A tyrosine flanked by leucines and a phenylalanine marks one end of a long helical binding site on FlgN, a flagellar export chaperone from Eubacteriales. The designs described here were variants of a 78-residue minibinder directed at that site. Every structure and every verdict on binding came from computation, not measurement.

The target sequence was: MKDQFEEYIALLETLKEELDRLAALARKKNEAVCGDDLMALDGVMRQEQAIALQFRGLEQKRGQLLAALGLTAVPLSDLPAHFPSERREAAQRAVDGVKDSYRVYQANSAVARNALESNLREVEHVLDMLGGGPEGISGPGYAPPEAEPPQTMKTDFRA

The starting binder was: SDKKEKEIEEINKIAIRAEAKVRKLIKKVIKLLKNNDEDDEEEIISLRKLVKKALRDFRRFILKYESLFDDSIADLLF

The predicted pose of the binder on its target:
Amino acid sequence: MKDQFEEYIALLETLKEELDRLAALARKKNEAVCGDDLMALDGVMRQEQAIALQFRGLEQKRGQLLAALGLTAVPLSDLPAHFPSERREAAQRAVDGVKDSYRVYQANSAVARNALESNLREVEHVLDMLGGGPEGISGPGYAPPEAEPPQTMKTDFRA
Amino acid sequence: SDKKEKEIEEINKIAIRAEAKVRKLIKKVIKLLKNNDEDDEEEIISLRKLVKKALRDFRRFILKYESLFDDSIADLLF
């Protein structure tokens, strides 16, 4: 029984390390997006998937340990209170470590996602400017999307 | 499950391919516009439609990938 509590704390420490790796990858993802580096972006996303496979193995172990301890229904934040008193401080530190690393990962992931969406929005605006999009940018003559007749181009195609 | 992981991986591949297609098509549009050839107008219109479609595909699939991945990590932790 005590070995399983210690084993669970060690598992949480491993989960924290994997979250730290994901947070670092999220920073690299943002760099790849900002630098328009598709190969780096693909590489980062492949590494994310490899870490996700490691997470699934750790989650299976976590589920087995919690079931053996009778704590499967207990939320992560409440788990240390169910540990023996001599292990509660270490359990609390491990839980806090996971939560803190997850918050950093989420923050870094949000920055990278915002950069992706901003980049896509900028490309759409450039395309609109080049093709006679929104008013005030294009010259006269390019009709709104539904007004340009395809036949005009073919009919007027004369050398 | 393994099926969900395969779905996330497949969506990522589709998103990356869509992004690569966007880059190729935009380069083509810019090259034709720099030539300023009246005979290219129909091709430019067609290419712009293809770029818009590829952009929508990329946005849809990359955002879906990010959401599924984030949810899968949260579900494993909490």
């Amino acid at each position: 029984m005590k070995d399983q509590f210690e084993e669970y704390i060690a598992l949480l420490e491993t989960l924290k390390e994997e979250l730290d790796r994901l947070a670092a990858l999220a920073r690299k993802k943002n760099e790849a997006v900002c630098g328009d580096d598709l190969m780096a972006l693909d590489g980062v996303m492949r590494q994310e998937q490899a870490i996700a496979l490691q997470f699934r193995g750790l989650e299976q172990k976590r589920g087995q340990l919690l079931a053996a301890l009778g704590l499967t229904a207990v939320p992560l934040s409440d788990l240390p209170a169910h540990f023996p008193s001599e292990r509660r401080e270490a359990a609390q530190r491990a839980v806090d470590g996971v939560k803190d690393s997850y918050r950093v990962y989420q923050a870094n992931s949000a920055v990278a996602r915002n950069a992706l969406e901003s980049n896509l929005r900028e490309v759409e605006h450039v395309l609109d400017m080049l093709g006679g999009g929104p008013e005030g940018i294009s010259g006269p003559g390019y009709a709104p999307p539904e007004a340009e007749p395809p036949q005009t181009m073919k009919t007027d195609f004369r050398a | 499950s393994d099926k969900k992981e395969k779905e996330i991986e497949e969506i990522n591949k589709i998103a990356i391919r869509a992004e690569a297609k966007v880059r190729k098509l935009i380069k083509k549009v810019i090259k034709l516009l720099k030539n300023n050839d009246e005979d290219d107008e129909e091709e430019i219109i067609s290419l712009r439609k293809l770029v818009k479609k590829a952009l929508r595909d990329f946005r849809r699939f990359i955002l879906k990938y990010e959401s599924l991945f984030d949810d899968s990590i949260a579900d494993l932790l909490f």

The binder's first helix lay along target Leu38, Asp42 and Met45, while its second ran from target Leu127 past Leu116 to Tyr102. Each design was compared with the reference, meaning the best design up to that point. Mutations always refer to the binder.

With L33E, predicted affinity held steady. Binder Leu33 had rested against target Leu130, whereas the glutamate only grazed target Tyr142, and the pose shifted. That hydrophobic contact seemed dispensable, and the starting binder remained the reference.

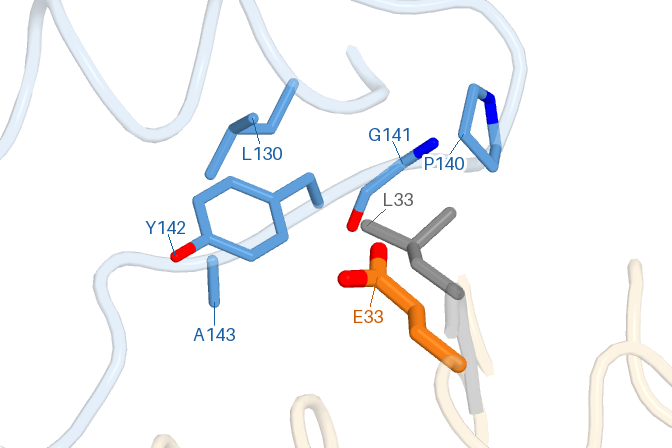
L33E near target Leu130 and Tyr142, with the old side chain in gray, the new one in orange and target residues in blue. Each close-up shows one of several predicted models, with close polar atoms joined by dashes; the text goes by what most predictions agree on, which may be fewer bonds.

After E41W, modelled binding moved neither up nor down. The glutamate had no lasting partner, and the tryptophan reached target Gly139 and Pro140. Covering this probably flexible stretch brought no evident benefit, so the mutation was dropped.

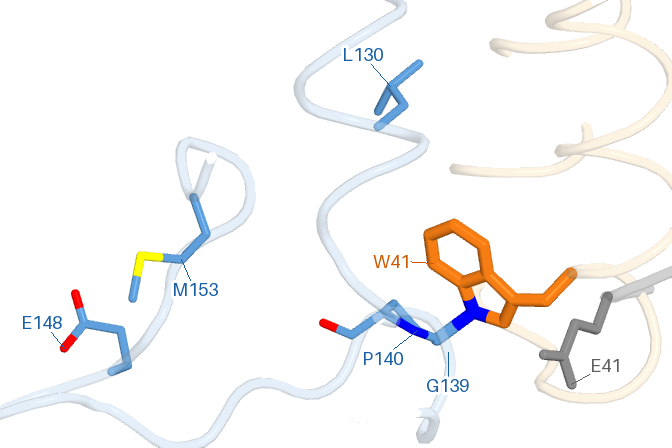
E41W with target Gly139 and Pro140.

The E5Q design was predicted to hold the target about as tightly as the reference. Removing the charge broke a salt bridge with target Arg56, leaving only a glancing contact. Exposed ion pairs often contribute little because water competes for both partners, which may explain the tie. Binder Glu5 stayed.

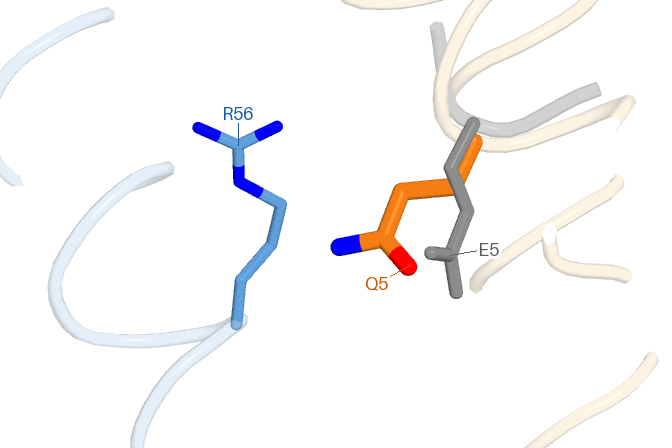
E5Q beside target Arg56, with the old binder laid onto the new pose.

For the design combining R23K and L55F, computed affinity was essentially unchanged. In the first helix, the lysine gave up the arginine's salt bridge with target Asp36. In the second, phenylalanine extended the leucine's contacts with target Val123 and Glu124 to include Leu120 and Leu127. Gains and losses may have cancelled, and neither mutation was kept.

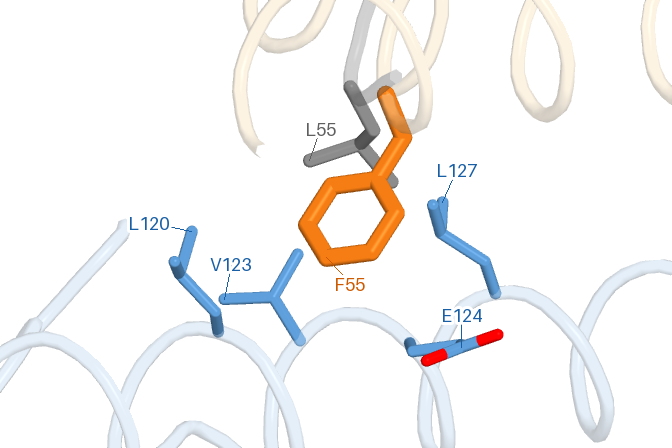
L55F among target Leu120, Val123, Glu124 and Leu127.

S72H raised predicted affinity greatly. The serine, late in the second helix, had brushed target Arg56, and the histidine merely brushed Ala52. Elsewhere, binder Asn12 gained a hydrogen bond to target Asp42, and binder Ile73 met target Ala52. The histidine's own contacts did not explain so large a gain, but this design became the reference.

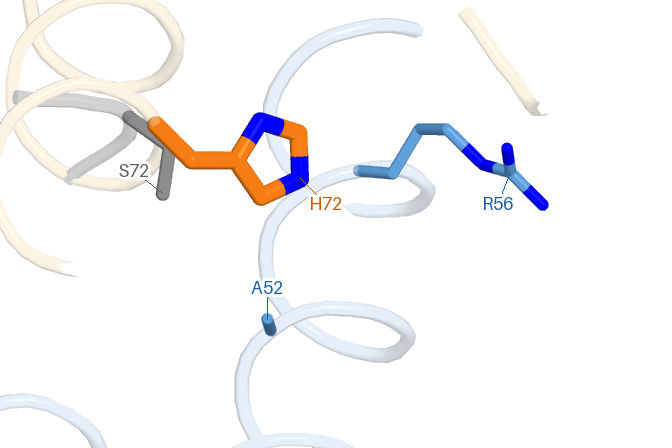
S72H with target Ala52 and Arg56.

After E9F, E19K, R59L and L77V together, modelled binding moved upward. Binder Lys19 formed a salt bridge with target Asp42, where the glutamate had sat near the like-charged Asp36. Binder Leu59 lay against target Asn119 and Leu120, without the arginine's positive charge near target Arg121. Binder Phe9 had no stable partner, and Val77 retained only target Leu19 from the leucine's wider contacts.

The pose also shifted, bringing binder Arg56 against target Glu124 and Leu127. Relief of charge repulsion may have helped, although no mutation could be credited individually. All four were carried forward.

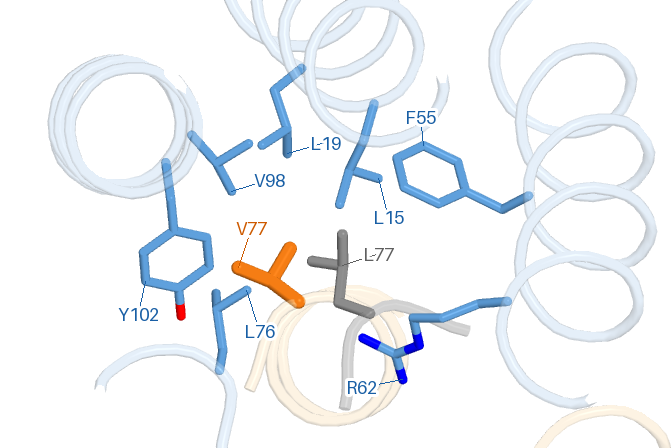
L77V near target Leu15, Leu19, Phe55 and Tyr102.

With E66H, the binder was expected to grip about as tightly as the reference. The glutamate had paired with target Lys29 while lying close to the like-charged Glu48. In a shifted pose, histidine hydrogen-bonded to target Lys29 and Ser109 and touched Arg113 and Leu116. These contacts apparently only made up for the lost salt bridge, and the glutamate stayed.

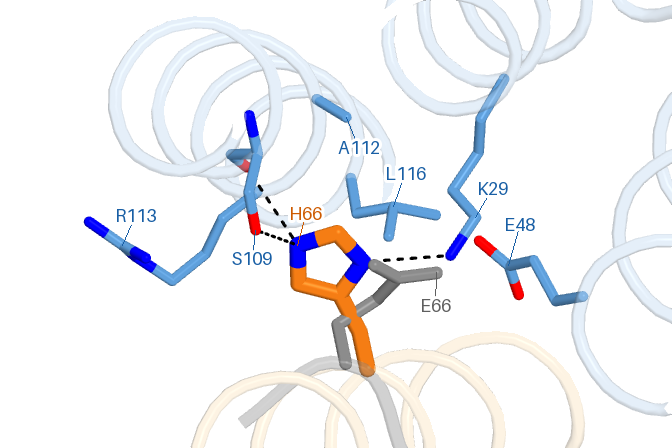
E66H with target Lys29, Glu48, Ser109, Arg113 and Leu116.

For the design carrying D2E and K19L, predicted affinity improved sharply. Neither acid at binder position 2 made steady contact. At position 19, leucine traded the salt bridge with target Asp42 for packing against Leu38, Leu41 and Asp42, while neighboring binder Ile16 gained target Met45 and Arg46. Burying a nonpolar side chain on this largely hydrophobic patch was a plausible explanation, though the mutations were not tested separately. Both entered the new reference.

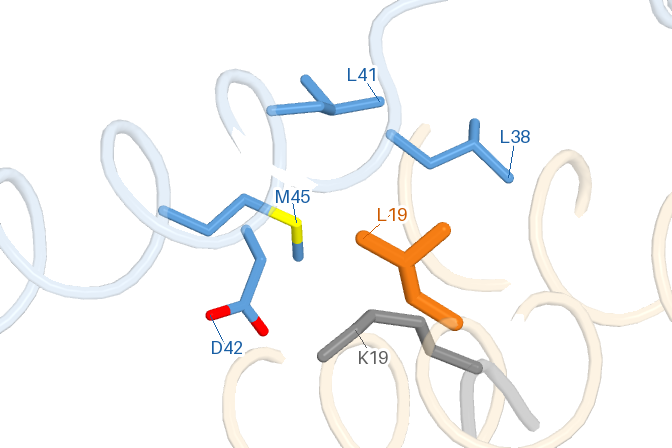
K19L against target Leu38, Leu41, Asp42 and Met45.

E66D left computed affinity where it was. The shorter acid preserved both the salt bridge with target Lys29 and the unfavorable closeness to Glu48. With the charge pattern unchanged, side-chain length seemed to matter little, and the reference stood.

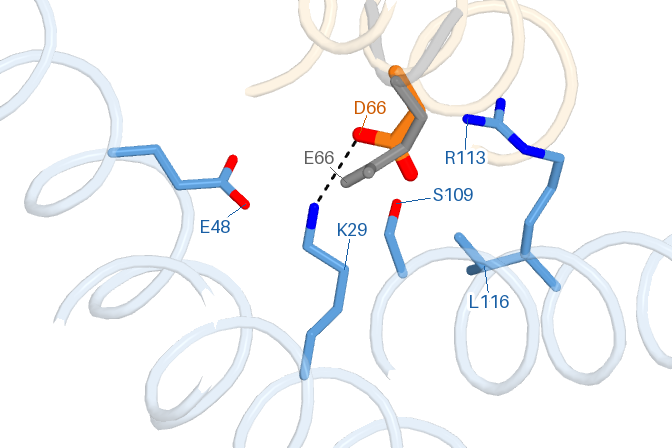
E66D with target Lys29 and Glu48.

After L59Y, I62V, I73F and D75E, modelled binding moved steeply downward. Binder Tyr59 added contacts with target Leu116 and Val123 and a hydrogen bond to Asn119, but Val62 no longer reached target Leu41. Binder Phe73 exchanged target Leu22 and Tyr105 for Leu15 and Leu19, and Glu75 lost a faint contact with target Arg62. The pose shifted, perhaps to accommodate the larger rings, and the set was discarded.

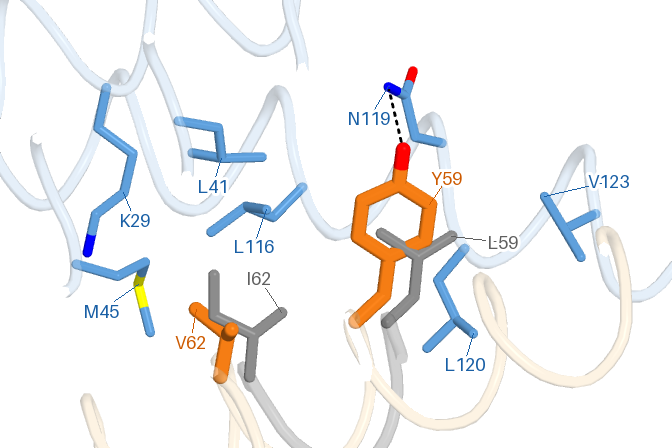
L59Y and I62V near target Leu41, Met45, Leu116, Asn119 and Leu120.

With S1K, F9D, I73F and F78W, the binder was predicted to hold on far more loosely than the reference. Binder Lys1 had no steady partner, and Asp9 lost the contacts that phenylalanine had by then made with target Gln49 and Leu53. Binder Phe73 added target Leu19 to the isoleucine's partners, while Trp78 stayed against target Leu76 and Tyr102. The pose moved again. I73F was common to both steep declines, making it a suspect without isolating it, and nothing was kept.

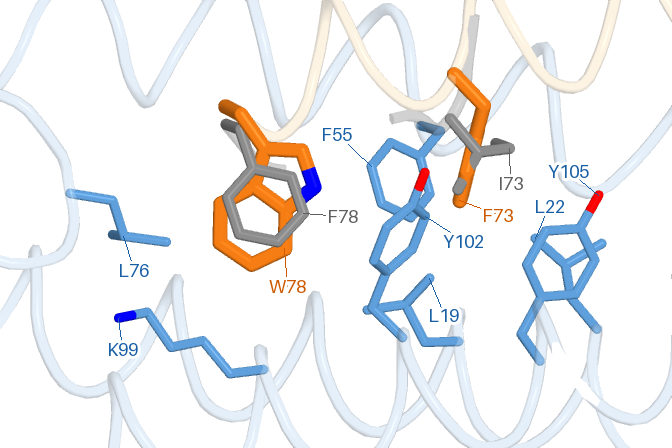
I73F and F78W around target Leu22, Phe55, Leu76, Tyr102 and Tyr105.

For the R56N design, computed affinity declined severely. Binder Arg56 had stretched across target Glu124 and Leu127, whereas asparagine scarcely reached Glu124. Binder Lys52 and Lys53 also lost hold of target Leu127. This single mutation suggested that arginine's long side chain supported the packing around it, and the arginine was retained.

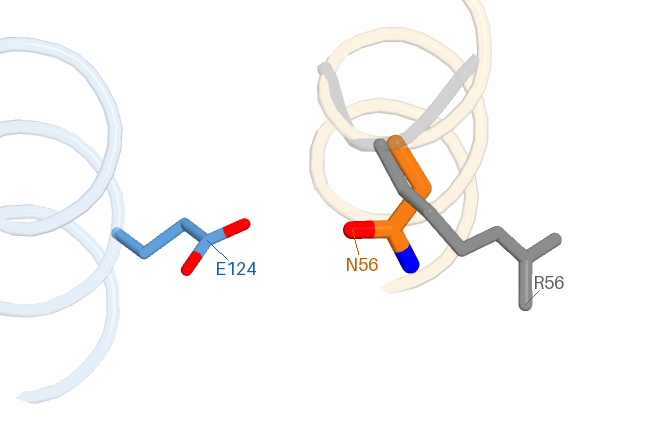
R56N beside target Glu124, with the old binder laid onto the new pose.

Combining K52Y, K53T, L59V and V77I lowered predicted affinity greatly. Binder Tyr52 spread over target Val123, Val126, Leu127 and Met153 but lost the lysine's hydrogen bond to the backbone of target Thr152. Binder Thr53 hardly reached target Leu127, Val59 swapped target Asn119 for Leu116, and Ile77 added target Leu15. Threonine and valine favor helices less than the residues they replaced, which may have contributed. The reference was unchanged.

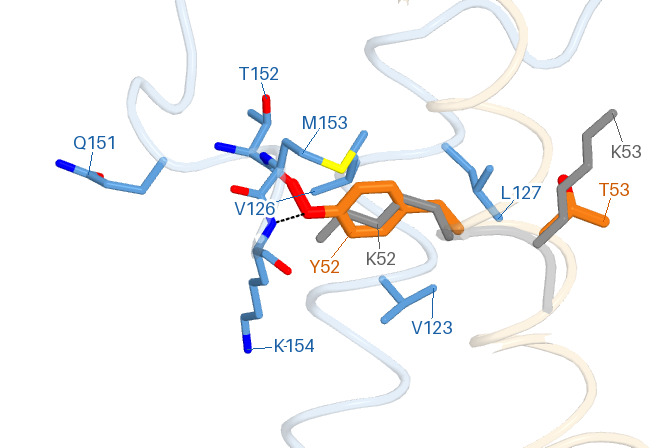
K52Y and K53T near target Val123, Leu127, Thr152 and Met153.

After D75E alone, modelled binding stayed level. Both acids only skimmed target Arg62, as suited a position at the edge of the interface. The mutation was not kept, but it now looked an unlikely cause of the earlier decline in which it had taken part.

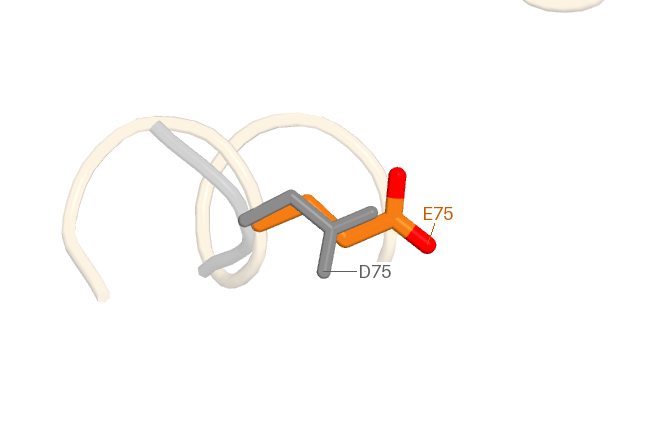
D75E, with no target residue close enough to be drawn.

With I62V and L63I, the binder was expected to hold the target more loosely than the reference. Binder Val62 again kept target Met45 and Leu116 but fell short of Leu41, while Ile63 retained the leucine's partners, target Leu116, Glu117 and Leu120. Either the missing methyl group or the altered branching could have loosened the fit, and both mutations were dropped.

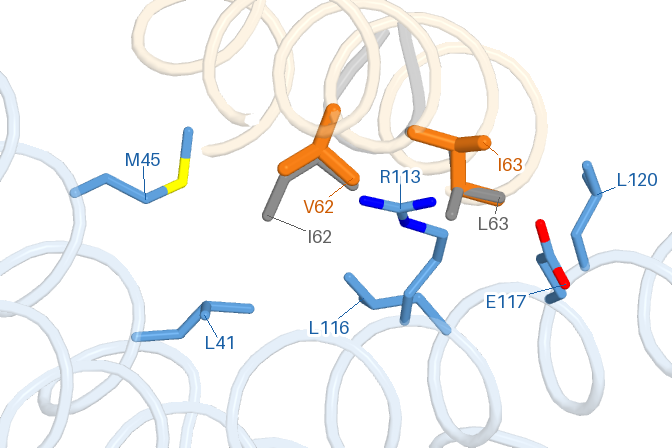
L63I and I62V with target Leu41, Met45, Leu116, Glu117 and Leu120.

For the design with F9M, R23S, I26V and L76I, predicted affinity held steady. The first three mutations thinned the first helix's contacts with target Leu53, Met39, Phe157 and Ala159. Binder Ile76 preserved the leucine's packing against target Phe55 and Glu59 and its backbone hydrogen bond to target Arg62. The weakened contacts appeared to be secondary, but the reference stayed.

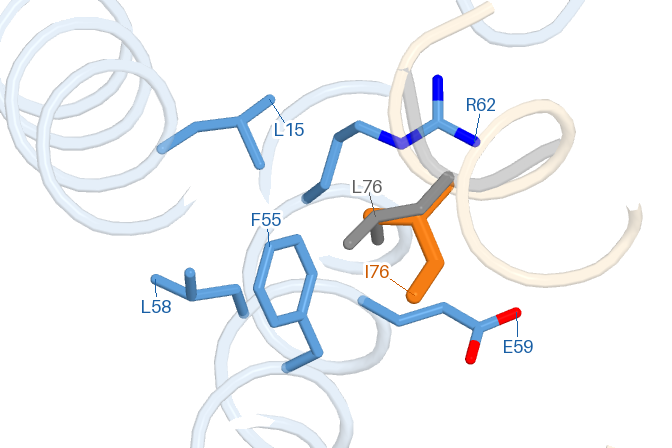
L76I beside target Phe55, Glu59 and Arg62.

K49R left computed affinity about the same. The lysine had grazed target Leu127 and Leu130, and the arginine settled more fully against Leu130. As with L33E, contact with that leucine seemed to count for little, and the mutation was set aside.

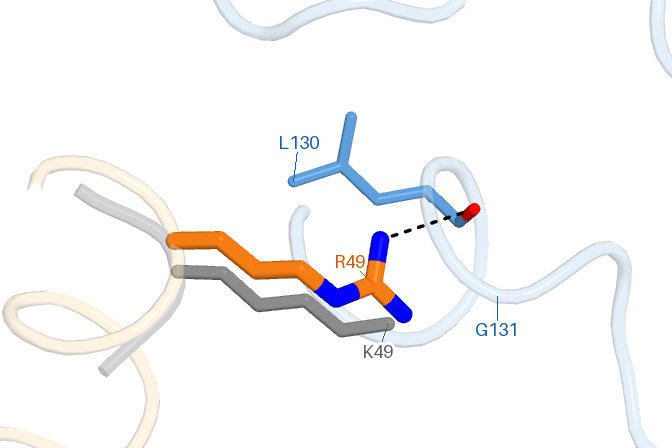
K49R near target Leu130 and Gly131.

After V22I and I73A, modelled binding fell far below the reference. Binder position 22 remained only lightly engaged with target Leu38. Binder Ile73 had nestled among target Leu22, Phe55, Tyr102 and Tyr105, whereas alanine lost Leu22 and scarcely met the rings. An underfilled hydrophobic pocket was a plausible cause, though V22I could not be excluded. Neither was kept.

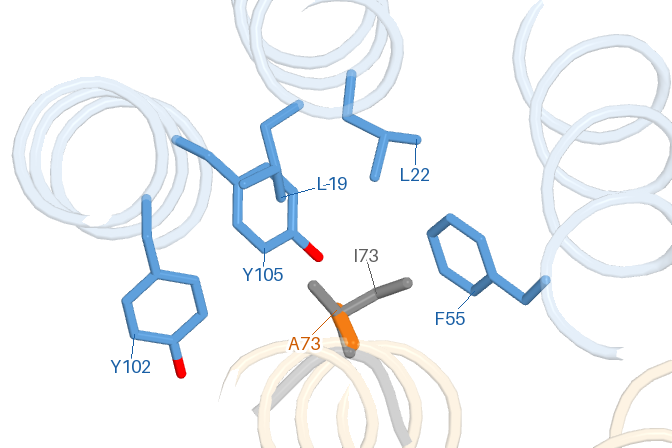
I73A among target Leu22, Phe55, Tyr102 and Tyr105.

With R23Q and V77I, the binder was predicted to hold on about as tightly as the reference. Binder Gln23 kept target Leu38 but let go of Met39 and Ala159. Binder Ile77 kept target Leu19 and exchanged Tyr102 for Leu15 and Val98. Both positions seemed tolerant of these substitutions, and the reference stood.

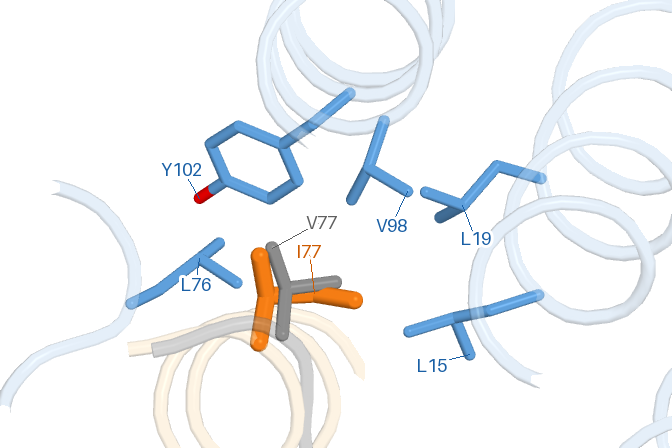
V77I near target Leu15, Leu19, Val98 and Tyr102.

The best design overall was the one reached with D2E and K19L. It differed from the start by D2E, E9F, E19L, R59L, S72H and L77V, and its predicted binding was far stronger, with a confidently modelled interface.

Its sequence was: SEKKEKEIFEINKIAIRALAKVRKLIKKVIKLLKNNDEDDEEEIISLRKLVKKALRDFLRFILKYESLFDDHIADLVF

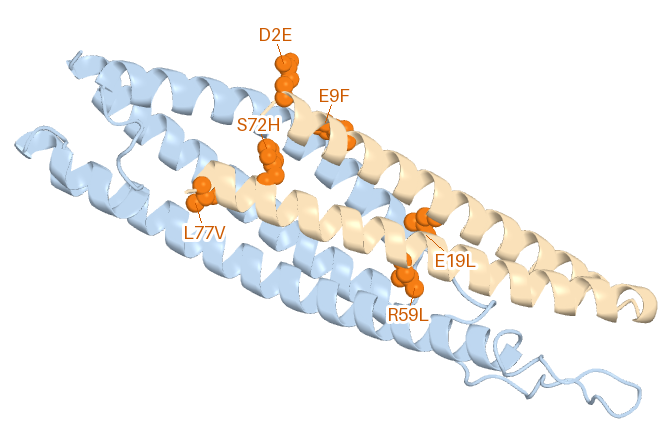
The final complex, with the target in pale blue, the binder in pale orange and side chains differing from the start as orange spheres.

The predictions favored a binder that laid well-fitted aliphatic side chains along FlgN's hydrophobic surface. These were leucine at binder position 19 against target Leu38 and Leu41, leucine at 59 and 63 by target Leu120, isoleucine at 62 between target Leu41, Met45 and Leu116, and isoleucine at 73 in the pocket beside target Tyr102. Most of that evidence came from combined mutations. The clearest single-residue preferences were arginine over asparagine at binder position 56, spanning target Glu124 and Leu127, and histidine over serine at 72, for reasons the contacts left open.

The changes to avoid, by the same predictions, were shortening binder Arg56 and, less certainly, trimming Ile62, making Ile73 either aromatic or tiny, or replacing Lys52 and Lys53 near target Leu127. Binder positions 5, 23, 49, 66 and 75 tolerated the substitutions tried, and extra contacts at the margins brought no predicted gain.